# Substitutions in a minibinder against a putative thioesterase

The starting design is a 75-residue minibinder that lays its second strand alongside a strand of its target, a putative thioesterase from Pseudomonadota.

Starting design: GDDYDAGDKEPVEVDYDPETGTASITLRGLSEAKMREFIARAGKARNKAELLAIAREVFTGDPDFEEIVRALRES

Target: MMTKAEAAPRDAAPKGEREAPALRSSFPHFLPITTRWSDMDVYGHVNNVVYYAYFDTVVAEYLMRTDGVNPHESAAIGLVVETRCSYFQSLTFPETVEAGLRVVKLGNTSVRYEIGIFRQGEDTASAQGYFVHVYVDRDTRRPVPLPEHLKRALAPLVV

Backbone hydrogen bonds join binder Ala23, Ile25, Leu27 and Gly29 to target Tyr87, Cys85, Thr83 and Val81. Around this seam, the binder's N-terminal loop lies against target Asn108 to Ser110, its first helix against target Val49, and its third helix against target Pro143.

All structures and binding changes here come from computational prediction, with no laboratory measurement. Each mutant is made from, and compared with, the best design so far, called the template.

## 1. Position 28

What happens on changing binder arginine 28 to asparagine, in the second strand?

The substitution is predicted to be neutral, so the template stays. Asn28 still touches target Glu82 but loses the salt bridge. Binder Lys9 takes up a bridge to that glutamate and new backbone hydrogen bonds appear elsewhere, which may compensate.

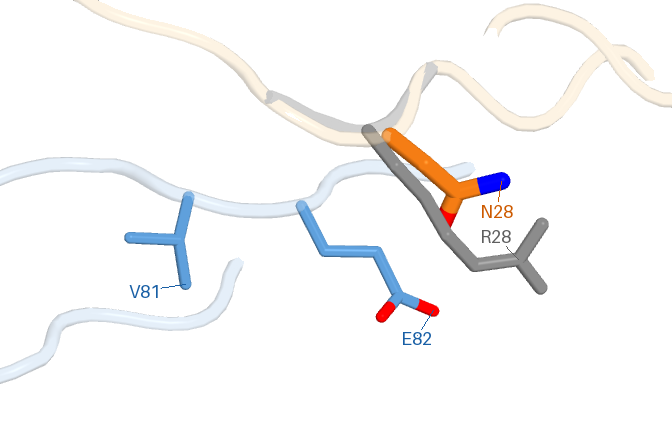
Arginine 28 (gray) to asparagine (orange), with target Val81 and Glu82 in blue. The close-ups each come from a single predicted structure, whose polar contacts are dashed; the text counts only contacts that most of the models share.

## 2. Position 68

Does changing isoleucine 68 to phenylalanine, in the binder's third helix, matter?

The mutant scores about level with the template and is set aside. Ile68 grazes several target residues, including Leu79, Val81 and Val134. The larger ring settles against Leu79, apparently exchanging one adequate hydrophobic fit for another.

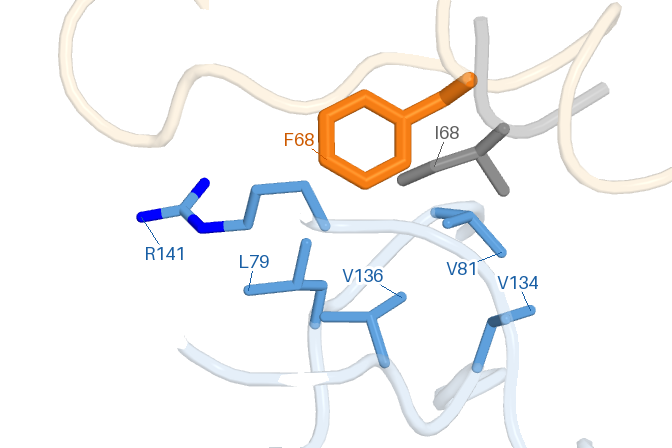
Isoleucine 68 to phenylalanine, with target Leu79, Val81, Val134, Val136 and Arg141.

## 3. Position 19

What follows from changing glutamate 19 to histidine in a binder loop?

Predicted affinity is essentially unchanged, and the template stands. A hydrogen bond replaces the salt bridge to target Arg18 while packing persists, suggesting that a polar partner suffices here.

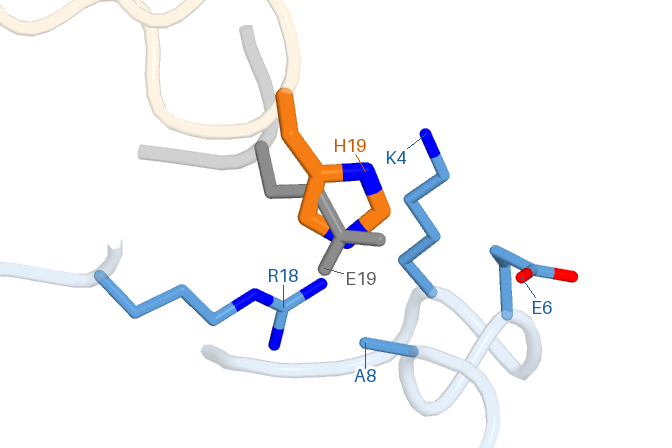
Glutamate 19 to histidine, with target Lys4, Glu6, Ala8 and Arg18.

## 4. Position 4

How does the binder fare on changing tyrosine 4 to glycine in its N-terminal loop?

This is expected to reduce affinity and is not kept. Tyr4 lies against target Val81, Glu82, Val132 and Val134, and hydrogen-bonds to Glu82 and Ser110. Glycine has no side chain to cover those valines, which may be why the mutant cannot be placed reliably.

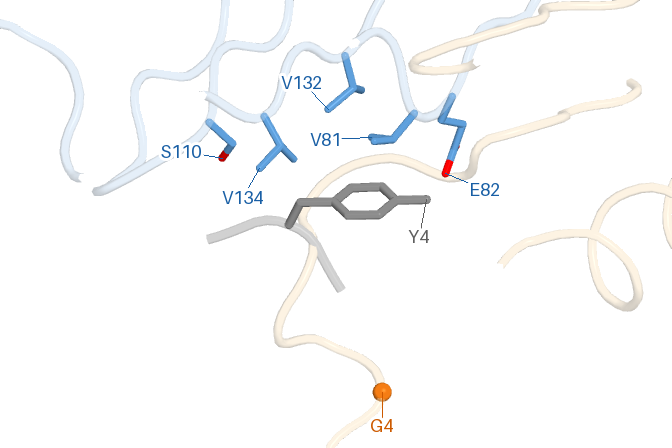
Tyrosine 4 to glycine, overlaid on the template's pose, with target Val81, Glu82, Ser110, Val132 and Val134.

## 5. Position 27

What is the effect of changing leucine 27 to glutamate in the binder's second strand?

It is predicted to destabilize the complex, so leucine stays. Leu27 rests against target Tyr52 and Thr83 within the strand pairing. The mutant's binding arrangement is uncertain, but burying a charge in this seam is probably costly.

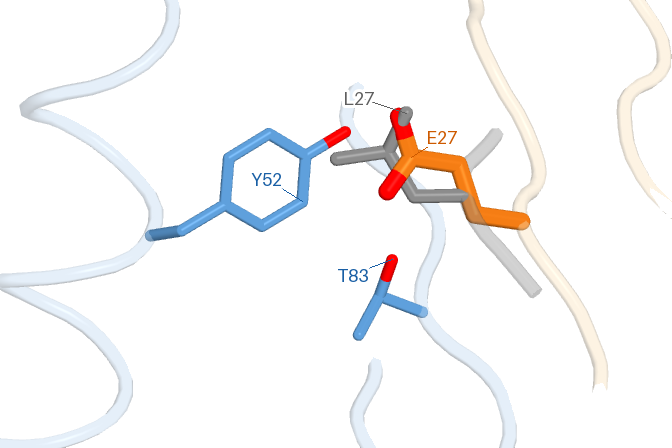
Leucine 27 to glutamate, with target Tyr52 and Thr83.

## 6. Positions 3 and 29

What if two binder loop residues change together, aspartate 3 to threonine and glycine 29 to isoleucine?

The pair is predicted to be deleterious and is dropped. In the template, Asp3 hydrogen-bonds to target Asn108, Thr109 and Ser110, while Gly29 pairs with the backbone of target Val81. No dependable arrangement emerges for the mutant. Threonine might weaken the polar network, or isoleucine crowd the pairing, but their effects cannot be separated.

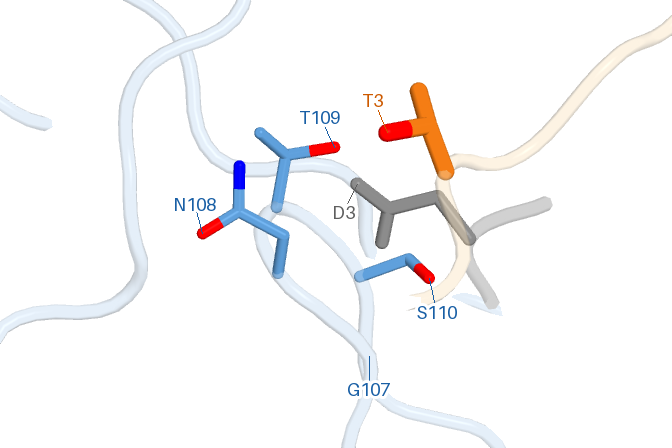
Aspartate 3 to threonine, with target Gly107, Asn108, Thr109 and Ser110.

## 7. Position 39

In the binder's first helix, what does changing isoleucine 39 to glutamate do?

It is expected to enhance affinity, and the mutant becomes the template. Both side chains only brush target Val49, with glutamate also nearing target Ala53. Elsewhere, the backbone of binder Ala42 gains a hydrogen bond to target Asn47, and binder Leu51 meets target Asn48. The benefit may therefore come from how the helices sit.

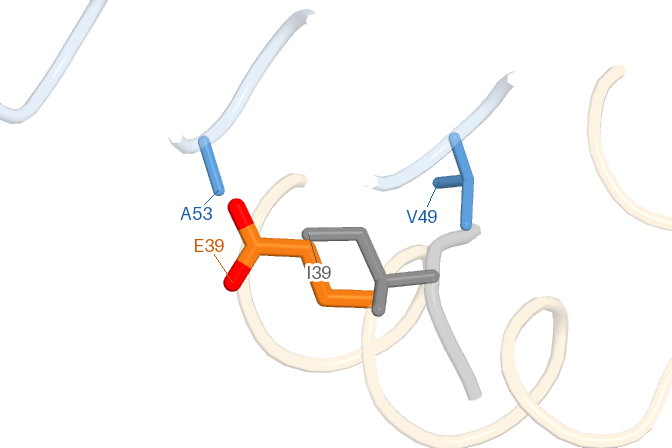
Isoleucine 39 to glutamate, with target Val49 and Ala53.

## 8. Position 35

In the same helix, what comes of changing methionine 35 to tyrosine?

The mutant scores below the template and is discarded. Light contact with target Tyr52 gives way to light contacts with target Val49, Val80 and Thr83, and binder Ala42 loses its bond to target Asn47. The rigid ring may nudge the helix out of place.

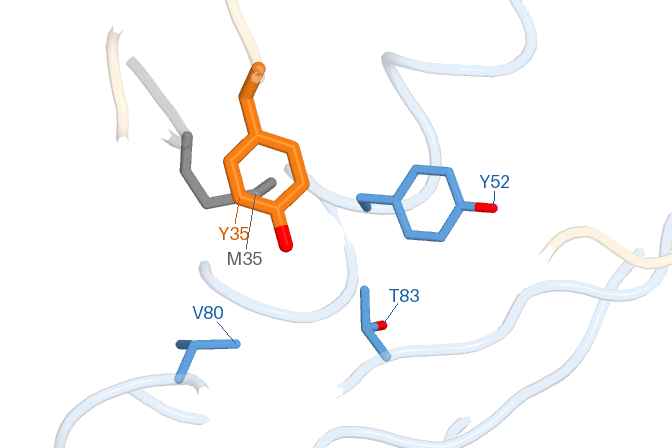
Methionine 35 to tyrosine, with target Tyr52, Val80 and Thr83.

## 9. Position 72

How does changing leucine 72 to tryptophan, in the binder's third helix, turn out?

It is predicted to be severely damaging, and the template is retained. Leu72 sits against target Pro143, whereas the mutant has no trustworthy placement. The bulky indole plausibly exceeds the room available.

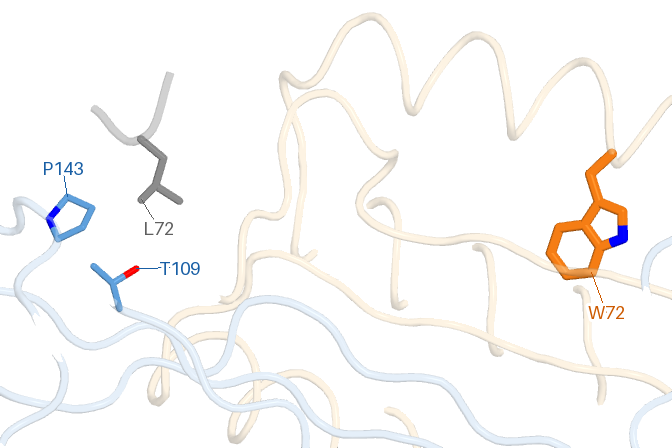
Leucine 72 to tryptophan, overlaid on the template's pose, with target Thr109 and Pro143.

## 10. Positions 22 and 38

What results from changing threonine 22 to leucine in the binder's second strand and phenylalanine 38 to leucine in its first helix?

The pair is predicted to be tolerated, with no gain to carry forward. Leu22 keeps contact with target Phe88 and adds Ser86, Leu38 still covers target Val49, and binder Met35 now meets target Tyr52. Leucine seems to preserve the necessary packing at both sites.

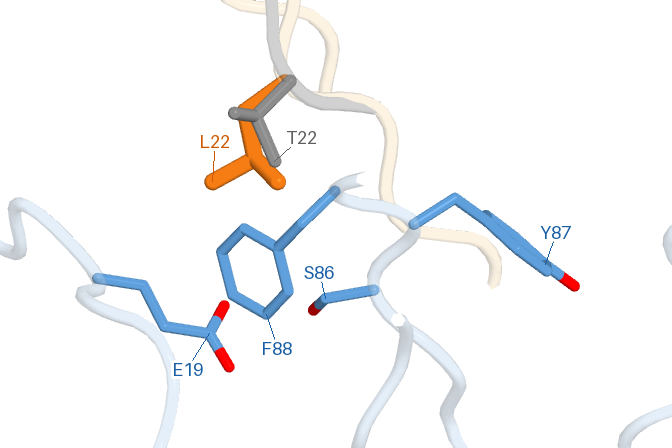
Threonine 22 to leucine, with target Glu19, Ser86, Tyr87 and Phe88.

## 11. Position 4

What happens on changing binder tyrosine 4 to asparagine?

This mutant scores far below the template and is not kept. A short amide is unlikely to replace the ring against target Val81, Val132 and Val134 while also reaching target Glu82. With neither mutant reliably placed, the contacts do not explain why the drop exceeds glycine's.

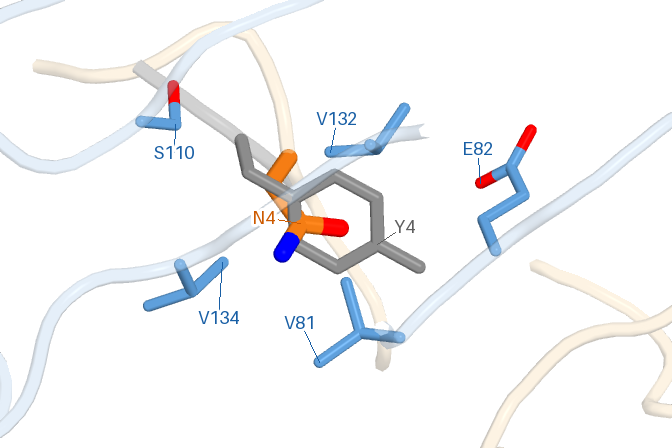
Tyrosine 4 to asparagine, with target Val81, Glu82, Ser110, Val132 and Val134.

## 12. Position 48

Does changing lysine 48 to methionine, in the binder's second helix, make a difference?

The substitution is predicted to stabilize the complex and enters the template. Lys48 has no consistent contact, while Met48 grazes target Asn48, and binder Leu30 gains packing against target Glu82. An uncharged side chain may suit this edge better, though such modest contacts leave the cause uncertain.

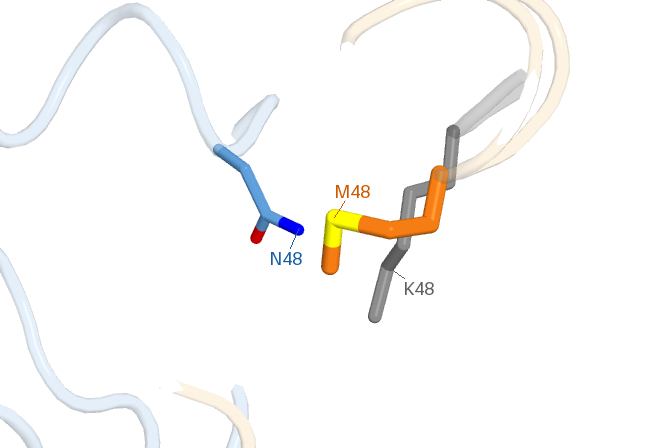
Lysine 48 to methionine, with target Asn48.

## 13. Positions 30 and 72

What about changing leucine 30 to glutamine in a binder loop, together with leucine 72 to valine in the third helix?

The combination is predicted to be neutral, leaving the template as it is. Leu30 lies along target Val80 to Thr83, a region Gln30 only skims. Val72 keeps target Pro143 but loses Thr109, while binder Asp3 gains contact with target Gly107. The lost packing is apparently dispensable or compensated.

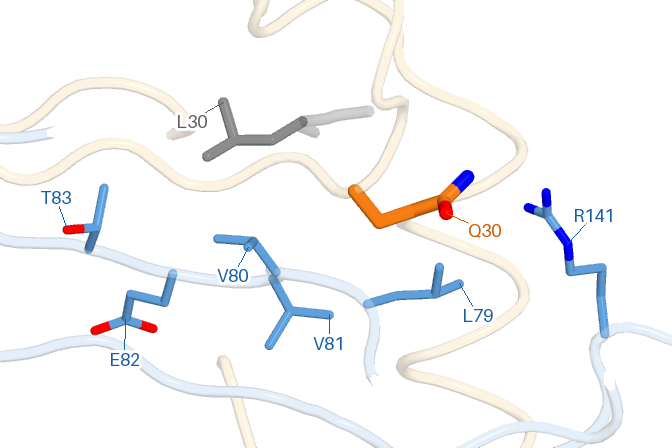
Leucine 30 to glutamine, with target Leu79 to Thr83 and Arg141.

## 14. Position 64

What does changing aspartate 64 to glutamate do in the binder's third helix?

It is predicted to be beneficial and is carried forward. Asp64 has no lasting contact, but Glu64 forms a salt bridge with target Arg141. The extra methylene probably brings the same charge within reach.

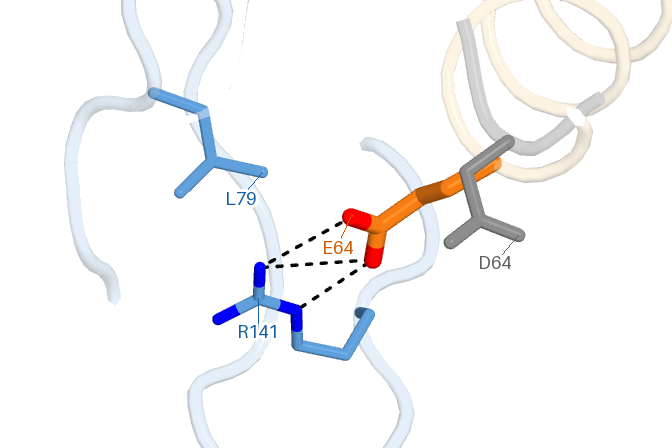
Aspartate 64 to glutamate, with target Leu79 and Arg141.

## 15. Positions 52 and 75

How does the binder respond to changing leucine 52 to valine in its second helix and serine 75 to glutamine at its C-terminus?

Predicted to be advantageous, the pair joins the template. Neither Leu52 nor Val52 steadily touches the target. Gln75, unlike serine, brushes target Asn108, Thr109 and Pro143. Binder Met48 replaces Ile25 against target Tyr87, and binder Leu30 loses a backbone hydrogen bond to target Val81. Repacking may explain the gain, but neither substitution can be credited alone.

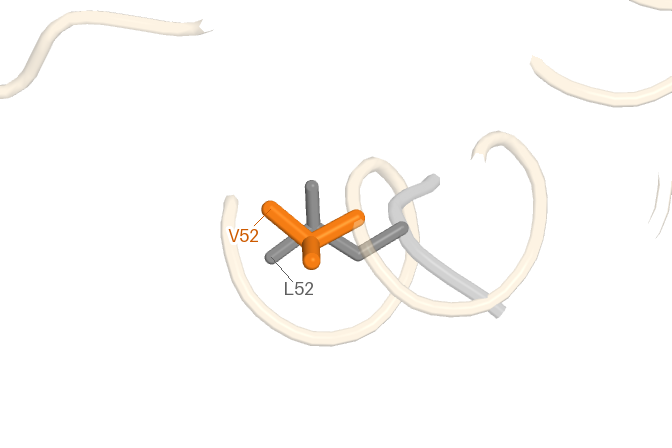
Leucine 52 to valine, with no target residue near enough to draw.

## 16. Positions 30 and 64

What follows from changing binder leucine 30 to methionine and glutamate 64 to aspartate?

Together they are expected to reduce affinity, so the template holds. Met30 retains target Val80 and Thr83 but loses Val81 and Glu82, and Asp64 gives up the bridge to target Arg141. Binder Phe38 also leaves target Tyr52, while binder Ile68 gains target Val136. Mutant 14 suggests that the lost bridge contributes, though methionine's share is unknown.

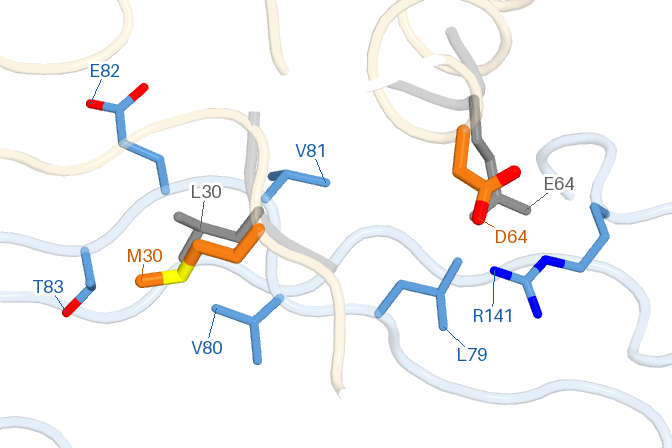
Leucine 30 to methionine and glutamate 64 to aspartate, with target Leu79 to Thr83 and Arg141.

## What the predictions favor

Mutant 15 is the best design and scores far above the start, with a confidently predicted interface. It carries Glu39, Met48, Val52, Glu64 and Gln75.

Final design: GDDYDAGDKEPVEVDYDPETGTASITLRGLSEAKMREFEARAGKARNMAELVAIAREVFTGDPEFEEIVRALREQ

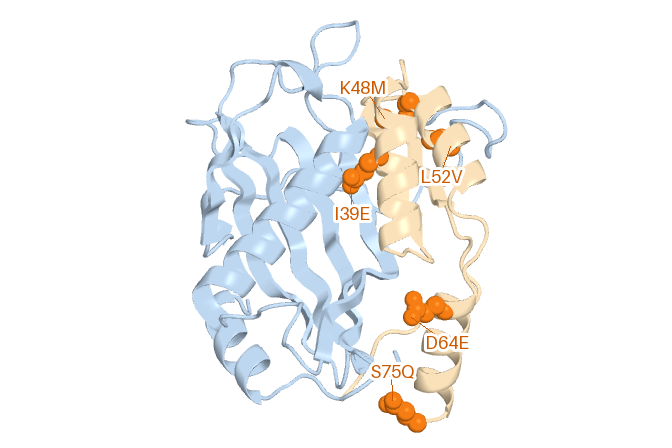
The final complex, with the target pale blue, the binder pale orange and side chains that differ from the start as orange spheres.

The predictions favor a binder strand paired with target Val81 to Tyr87, with a hydrophobic residue such as Leu27 against target Tyr52. They also favor binder Tyr4, whose ring covers the target's valine patch while its hydroxyl can reach target Glu82. Binder Asp3 and Gly29 are best retained, though they are tested only together.

Around this core, the preferred binder has glutamate at 39, methionine at 48, an acid at 64 long enough to reach target Arg141, and a modest aliphatic side chain at 72 against target Pro143. Val52 and Gln75 are favored as a pair. Binder positions 19, 28 and 68 accept the alternatives tried, as do 22 and 38 together.

The changes to avoid in the binder are small or polar replacements for the ring at 4, a negative charge at 27, and bulky aromatics at 35 or 72.